# Substitutions in a nanobody against a Vibrio CENP-V/GFA domain protein

The target is a CENP-V/GFA domain-containing protein from Vibrio, possibly a single domain of it, and the binder is a 124-residue nanobody. The structures are computed, not measured, and so is every outcome, which comes from comparing one modelled interface with another.

Target sequence: MANTGKCLCGNVSLTVESVTGEVLACHCQSCRRWASGAFMPFNAGESIALDGVDSIKIHQSSDHGERAFCSNCGSSLYFFYKPDSTYMVSTGLFEDTSSFSLTKQIFTEEKPSFYELS

Starting design: EVQLVESGGGLVQPGGSLRLSCAASGRISDNYLGGWYRQAPGKGRELVAGIILSNGLKGYADSVKGRFTISRDNAKNTLYLQMNSLRPEDTAVYYCAFKNIYVGDPDGGDYSYWGQGTLVTVSS

The two are predicted to dock like this:
């Protein structure tokens, strides 16, 4: 289904109710340590569905944020922003990216100079 | 030490329903995945349904989607599995378990809690 993504090894599948298509790029140091580049999620709202939950681990990376990843292959799954109860889902999980558009960049003051997103 | 006691298993005809309960003797941190696993004779143990305690997210094995529902009560001491439209291939010993899924948690470590199991037999 177009609303379902999977991790690199296939152990975890993640389904969203709708894909808004609006992708943001976060350049903060935490996101760059996690993604080796900008972390580029979309906002999936307050509810997602997961298959393969036995292969999921969570790292609480700050008081406000948790990063879920596949324990078998390491794929990033989502960043959960606790204050808004919002799942920021990794676009890399999805095969069909035709509806995705980069619409926002944040923490650009932390972006290293060696790359540009236009 | 937390002990887990499963109940609600039994013999049921195909198409029937059962509700499994897992009572924990003490507090379980929200850093845990609460899960139901099953093991059929001669087979490995497989995750059937899980719920992430910190946020309520649920996941199901493909073989049980739409038929089984995992839940817990607000007191956080009891985990349930509602099993509808049961099939002979659902016959197994069902175990409840809690598994710490937060990496680097100094209070939780890599601890897992497992129940003794409850037998479900689906036979025509």
């Amino acid at each position: 289904m177009a609303n379902t993504g999977k991790c690199l090894c296939g152990n975890v599948s993640l389904t969203v109710e709708s894909v808004t298509g609006e992708v943001l790029a976060c350049h903060c140091q935490s996101c760059r340590r996690w993604a080796s580049g900008a972390f580029m999620p979309f906002n999936a709202g307050e509810s997602i569905a997961l298959d393969g939950v036995d292969s999921i681990k969570i790292h609480q990376s700050s008081d406000h944020g948790e990063r879920a990843f596949c324990s078998n292959c390491g794929s990033s799954l989502y960043f959960f922003y606790k204050p808004d109860s919002t799942y920021m889902v990794s676009t890399g999980l999805f095969e069909d990216t035709s509806s995705f558009s980069l619409t926002k960049q944040i923490f650009t003051e932390e972006k290293p100079s060696f790359y540009e997103l236009s | 030490e937390v002990q887990l006691v499963e109940s609600g298993g039994g013999l049921v005809q195909p198409g029937g329903s059962l509700r499994l309960s897992c009572a924990a003797s003490g507090r379980i941190s929200d850093n845990y995945l609460g899960g139901w696993y099953r093991q059929a004779p001669g087979k490995g143990r497989e995750l059937v349904a899980g719920i992430i305690l910190s946020n309520g997210l649920k996941g199901y094995a493909d073989s049980v989607k739409g038929r089984f529902t995992i839940s817990r009560d607000n007191a956080k001491n009891t985990l349930y599995l509602q099993m509808n439209s049961l099939r002979p291939e659902d016959t197994a010993v069902y175990y409840c378990a809690f598994k710490n899924i937060y990496v680097g948690d100094p209070d939780g470590g890599d601890y897992s809690y497992w129940g003794q199991g409850t037998l479900v037999t689906v036979s025509s």

Residues are numbered sequentially along each chain, without an antibody numbering scheme.

In the starting design, CDR3 runs alongside a target strand. Binder I101 and V103 form backbone hydrogen bonds with target I58, while binder Y102 rests against that residue and hydrogen-bonds to target E66. In CDR2, L57 lies against target I48, L50 and Y87, and N55 hydrogen-bonds to that tyrosine. Binder L33, Y37 and L47 meet the target loop carrying V53 and D54. Salt bridges join binder K99 to target D54 and binder K65 to target D51. This is the first working design.

## 1. S54->Y, K58->M and I101->Q

With S54->Y and K58->M in CDR2 and I101->Q in CDR3, predicted affinity falls sharply. The variant has no reliable placement on the target. Binder S54 and K58 had little or no contact, whereas I101 lay against target I58. A polar glutamine may suit that hydrophobic neighbor poorly, but any of the three substitutions could be responsible.

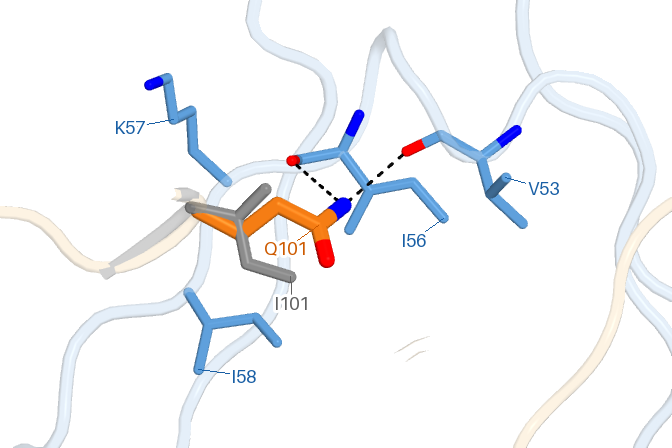
Binder I101->Q near target V53, I56, K57 and I58, with the old side chain gray, the new one orange and target residues blue. Dashes in these pictures mark polar contacts in a single prediction; some don't hold up in repeat predictions, and the text doesn't count them.

## 2. N55->S, I101->L and Y102->N

Together, N55->S, I101->L and Y102->N are predicted to be tolerated, with little net change. In CDR2, serine keeps the hydrogen bond to target Y87 and adds contact with target F80. In CDR3, leucine preserves both the packing and the backbone bond to target I58, as suits a similar aliphatic residue. Asparagine at 102 gives up the bond to target E66 and only grazes target I58 and Q60. Gains and losses may cancel. The working design is unchanged.

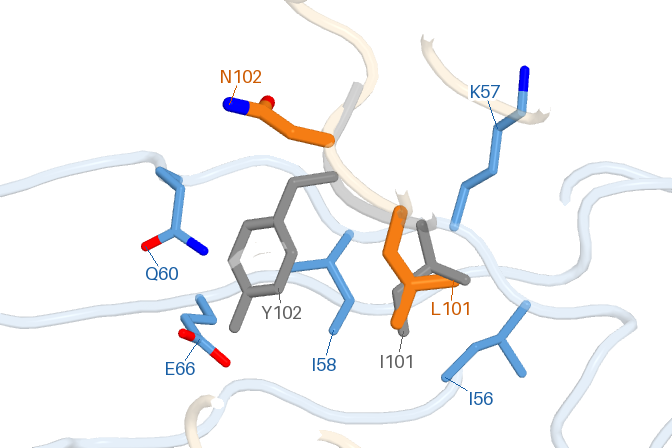
Binder I101->L and Y102->N beside target I56, K57, I58, Q60 and E66.

## 3. L33->I and L57->F

Combining L33->I in CDR1 with L57->F in CDR2 is predicted to be damaging. Binder L33 touched target V53, and binder L57 sat against target I48, L50 and Y87, but the variant cannot be positioned with confidence. Both replacements are hydrophobic, so shape is the likelier problem, whether the shifted branch at 33 or the ring at 57. Neither is kept.

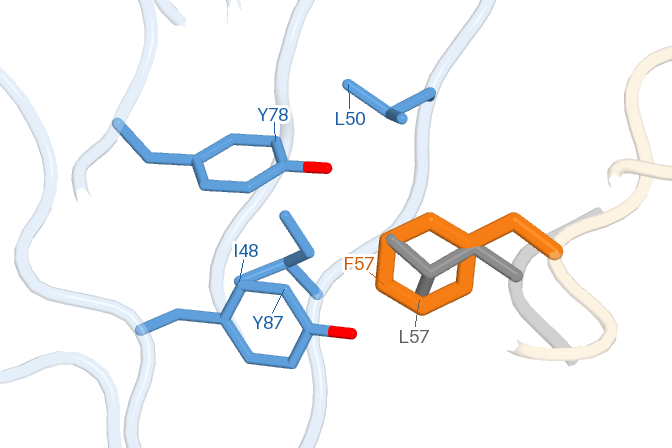
Binder L57->F among target I48, L50, Y78 and Y87.

## 4. L57->A

On its own, L57->A increases predicted affinity. Alanine still touches target I48 and L50 but no longer reaches Y87. Its CDR2 neighbors gain contacts: S54 hydrogen-bonds to target E66, and N55 hydrogen-bonds to target Y78 and leans on F80. The smaller side chain may let the loop settle more favorably. This variant becomes the working design.

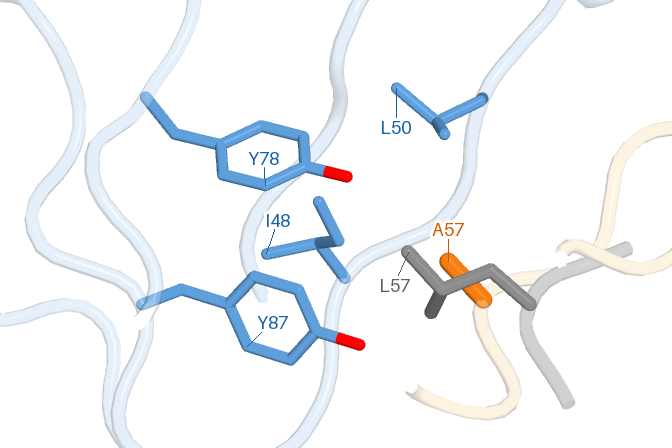
Binder L57->A with target I48, L50, Y78 and Y87.

## 5. K99->R and I101->Y

The CDR3 pair K99->R and I101->Y has a strongly negative predicted effect. No dependable binding mode emerges. Binder K99 formed the salt bridge to target D54, and I101 nestled against target K57 and I58. Arginine retains the charge, but both replacements are bulkier and may crowd the pairing of backbones. Their effects cannot be separated, and both are dropped.

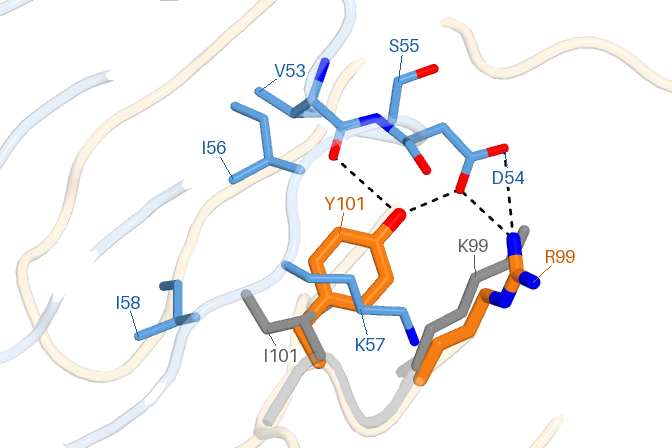
Binder K99->R and I101->Y next to target V53, D54, S55, I56, K57 and I58.

## 6. G50->V, I52->F and A57->I

A variant carrying G50->V, I52->F and A57->I is predicted to bind far more weakly. Its position on the target is uncertain. Previously, binder G50 skimmed target V53, binder I52 touched target I56, and binder A57 met target I48 and L50. All three substitutions enlarge CDR2, which could overfill this face. The working design stands.

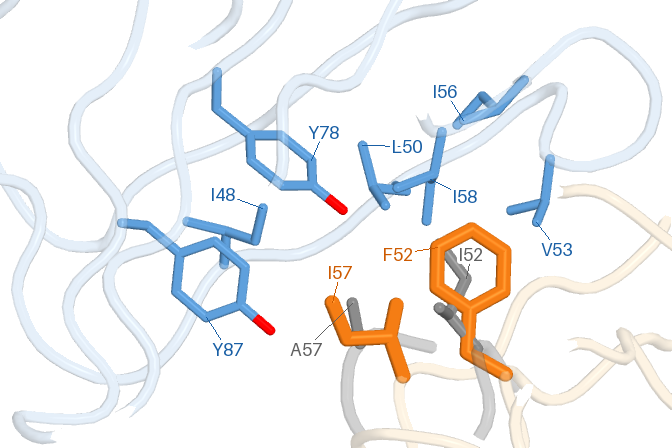
Binder I52->F and A57->I facing target I48, L50, V53, I56, I58, Y78 and Y87.

## 7. A57->I and G104->D

Predicted affinity rises with A57->I and G104->D. Isoleucine extends the contact at 57 to target Y87, although binder S54 and N55 lose the interactions gained in variant 4. In CDR3, glycine 104 had no lasting contact. Aspartate lies against target H59 and Q60, hydrogen-bonding to the histidine and to the glutamine's backbone. These polar contacts plausibly contribute, though neither substitution is tested alone. Both enter the working design.

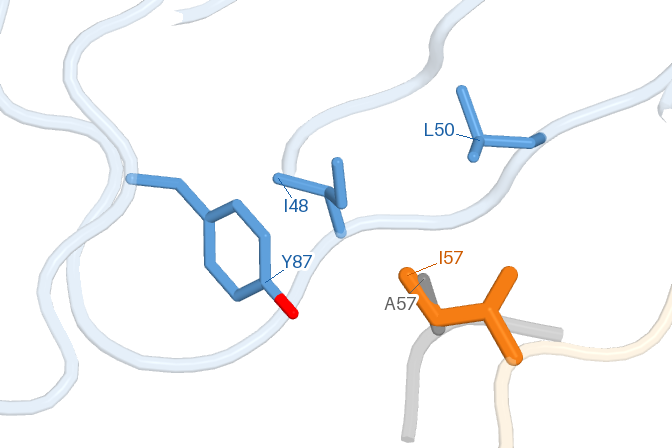
Binder A57->I against target I48, L50 and Y87.

## 8. K58->R and Y102->D

Predicted affinity decreases steeply with K58->R and Y102->D. In CDR2, arginine brushes target L50 just as lysine did. Aspartate at 102 loses the tyrosine's packing on target I58 and E66 and its hydrogen bond to E66, while binder D104 slips off the side of target Q60. Asparagine at 102 was tolerated in variant 2, so ring loss may be only part of the story: a negative charge near target E66 could add repulsion. The pair is set aside.

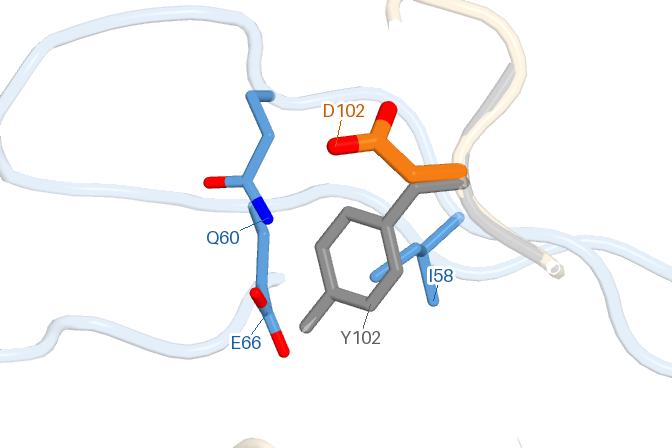
Binder Y102->D near target I58, Q60 and E66.

## 9. N55->G

The single CDR2 substitution N55->G is predicted to weaken binding. Asparagine only lightly touched target Y78 and Y87, and glycine keeps a faint contact with Y87. Binder I57 gains contact with target A49 and Y78, but binder D62 comes close to the like-charged target D51, and binder D104 stops packing against target Q60. These scattered shifts offer no clear explanation. The working design retains N55.

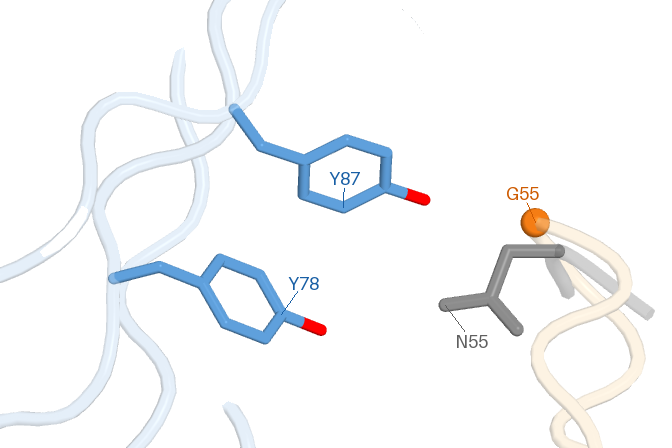
Binder N55->G beside target Y78 and Y87.

## 10. Y102->V and D110->E

Introducing Y102->V and D110->E into CDR3 is predicted to be severely damaging. The longer glutamate reaches target K57 to form a salt bridge. Valine, however, touches target Q60 in place of I58 and E66, and binder D104 loses its hydrogen bonds to target H59 and Q60. The new ion pair apparently cannot offset the disturbance along the strand. Neither substitution is carried forward.

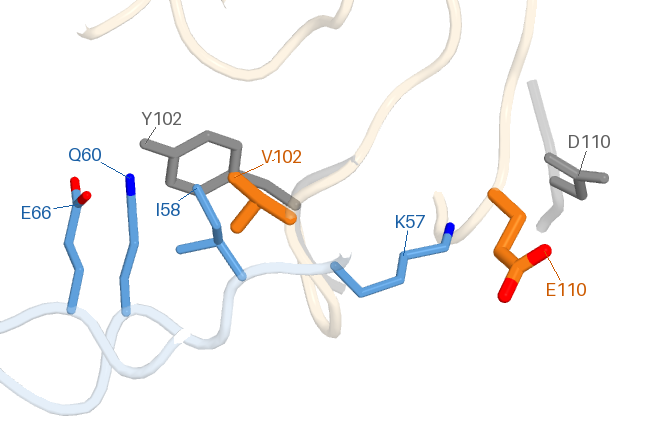
Binder Y102->V and D110->E with target K57, I58, Q60 and E66.

## 11. G50->I and N100->D

With G50->I in CDR2 and N100->D in CDR3, the predicted effect is heavily negative. The variant finds no convincing orientation. Binder G50 lay just within reach of target V53, and N100 made a backbone hydrogen bond to target K57. Isoleucine may not fit at 50, or the added charge may disturb CDR3. The working design stays the same.

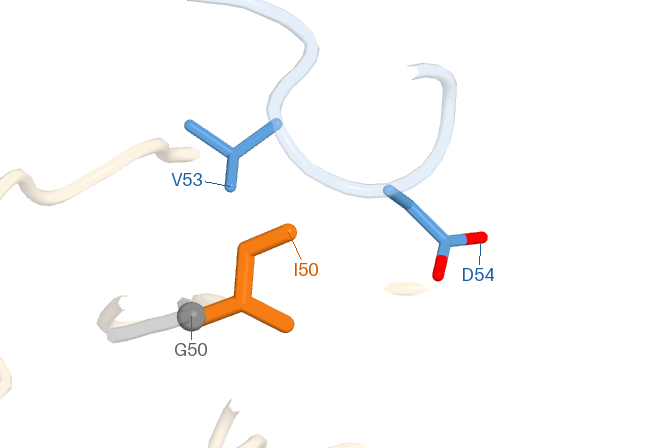
Binder G50->I by target V53 and D54.

## 12. N55->G, I57->A and G108->E

The combination of N55->G, I57->A and G108->E is predicted to be advantageous. Glycine 55 now forms a backbone hydrogen bond to target Y87, and alanine 57 keeps contact with target I48 and L50. Binder I52 meets target I56, binder S54 regains its bond to target E66, and the backbone of binder K58 pairs with that of target L50. E108, in CDR3, has no persistent partner.

N55->G alone was unfavorable when 57 was isoleucine, so its effect may depend on context, with two small residues letting CDR2 approach more closely. All three substitutions join the working design.

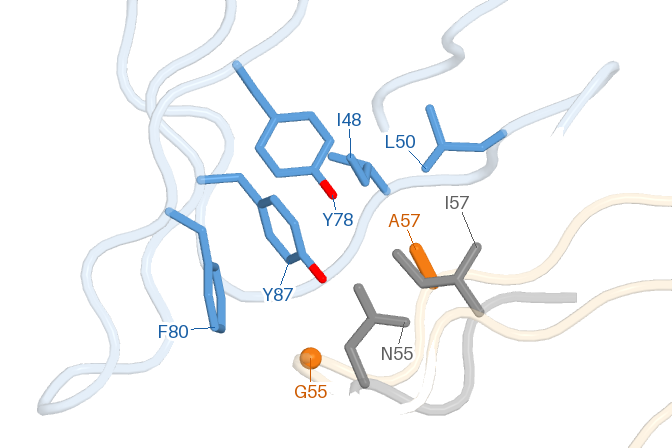
Binder N55->G and I57->A near target I48, L50, Y78, F80 and Y87.

## 13. N31->R

N31->R in CDR1 leaves predicted affinity essentially level. Asparagine had no stable contact, while the longer arginine hydrogen-bonds to target Q60. Such a bond may gain little once the cost of displacing water and fixing a flexible side chain is paid. It is not adopted.

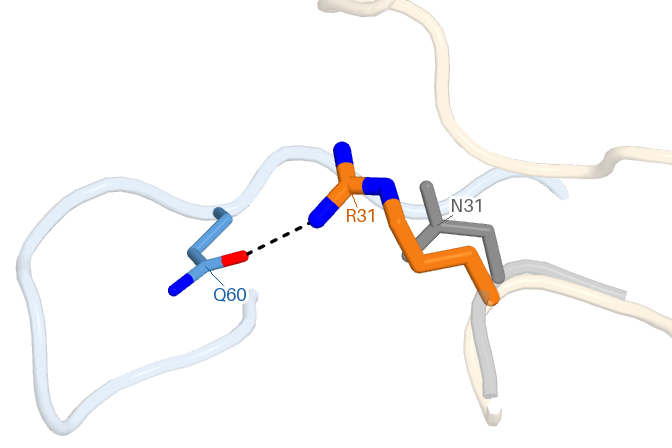
Binder N31->R and target Q60.

## 14. G50->Y

Predicted affinity falls a long way with G50->Y alone. Where glycine only skimmed target V53, tyrosine presses on target L50 and V53 and hydrogen-bonds to the L50 backbone. Binder E108 also gains a salt bridge to target K57. Yet framework Y37 loses its hold on target D54, and binder I52 leaves target I56. The ring seems to wedge established contacts apart, consistent with the poor predictions for variants with valine or isoleucine here. Glycine stays.

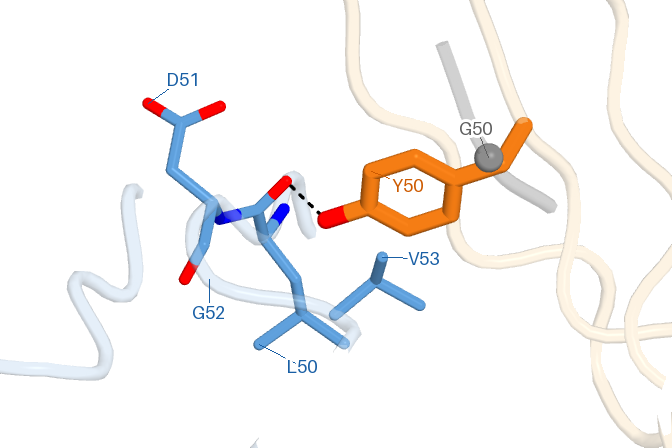
Binder G50->Y against target L50, D51, G52 and V53.

## 15. Y102->F and G109->R

With Y102->F and G109->R in CDR3, the nanobody is predicted to bind more tightly. Phenylalanine keeps the ring against target I58, Q60 and E66 while giving up the hydrogen bond to E66, suggesting that the hydroxyl is dispensable. Arginine 109, like the glycine before it, makes no consistent target contact. The contacts do not explain the gain, and both substitutions pass into the working design.

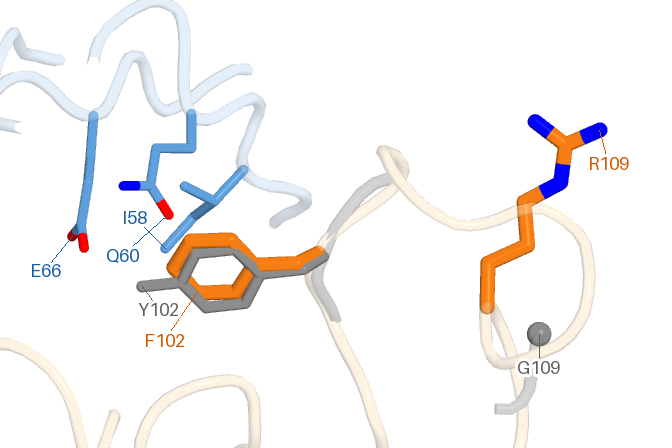
Binder Y102->F and G109->R, with target I58, Q60 and E66.

## 16. A57->M

A57->M in CDR2 produces a large decrease in predicted affinity. Methionine adds target Y78 and Y87 to the I48 and L50 that alanine touched. In exchange, binder G55 and K58 lose their backbone bonds to target Y87 and L50, respectively, and binder I52 parts from target I56. Isoleucine was accommodated at 57 earlier, but this loop arrangement appears to leave little room for a long side chain. Alanine is retained.

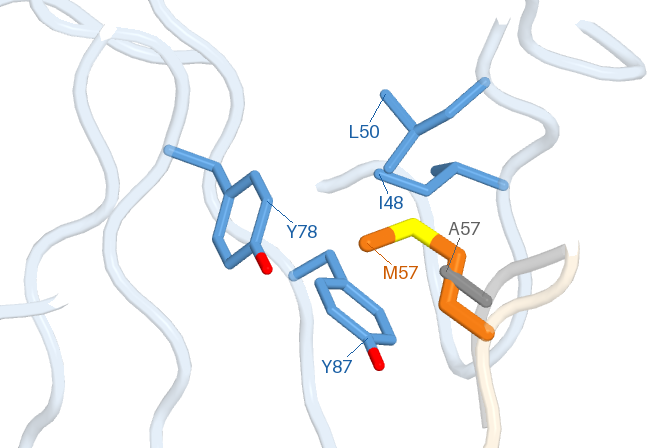
Binder A57->M among target I48, L50, Y78 and Y87.

## The final design

Variant 15 is the best overall. It carries N55->G, L57->A, Y102->F, G104->D, G108->E and G109->R, has a confidently modelled interface, and is predicted to bind far more tightly than the starting design.

Final sequence: EVQLVESGGGLVQPGGSLRLSCAASGRISDNYLGGWYRQAPGKGRELVAGIILSGGAKGYADSVKGRFTISRDNAKNTLYLQMNSLRPEDTAVYYCAFKNIFVDDPDERDYSYWGQGTLVTVSS

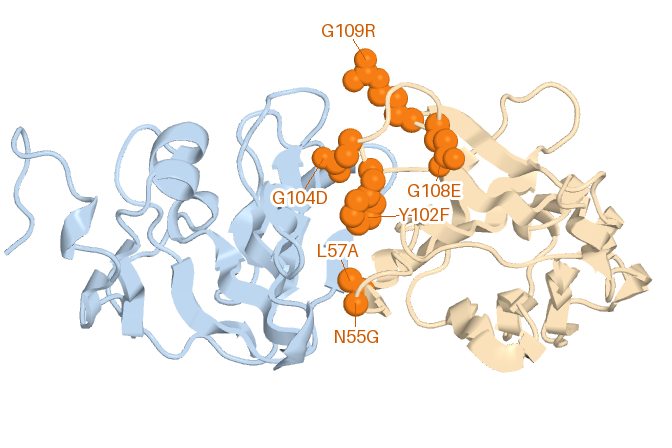
The whole final complex, with the target pale blue, the binder pale orange and side chains that differ from the start as orange spheres.

## What this target wants

The predictions favor backbone pairing along two target strands. At the first, binder 101 and 103 bond to target I58. The favored side chains are an aliphatic residue at 101, phenylalanine at 102, valine at 103, and aspartate at 104 facing target H59 and Q60. At the second, the backbones of binder K58 and G59 bond to target L50. Small residues suit this side: glycine at 50, and glycine at 55 together with alanine at 57, while binder S54 reaches target E66.

Around these strands, the final model matches binder K65 with target D51, binder K99 and Y37 with target D54, and binder D110 with target K57. Binder L33 and I52 supply hydrophobic contact with target V53 and I56.

The predictions argue most directly against bulk at binder 50 and a long side chain at 57 once 55 is glycine. Glutamine or tyrosine at 101 and aspartate or valine at 102 also look risky, though they appear only in combinations. Above all, they favor preserving the close fit of the loops over adding a side-chain contact that displaces it.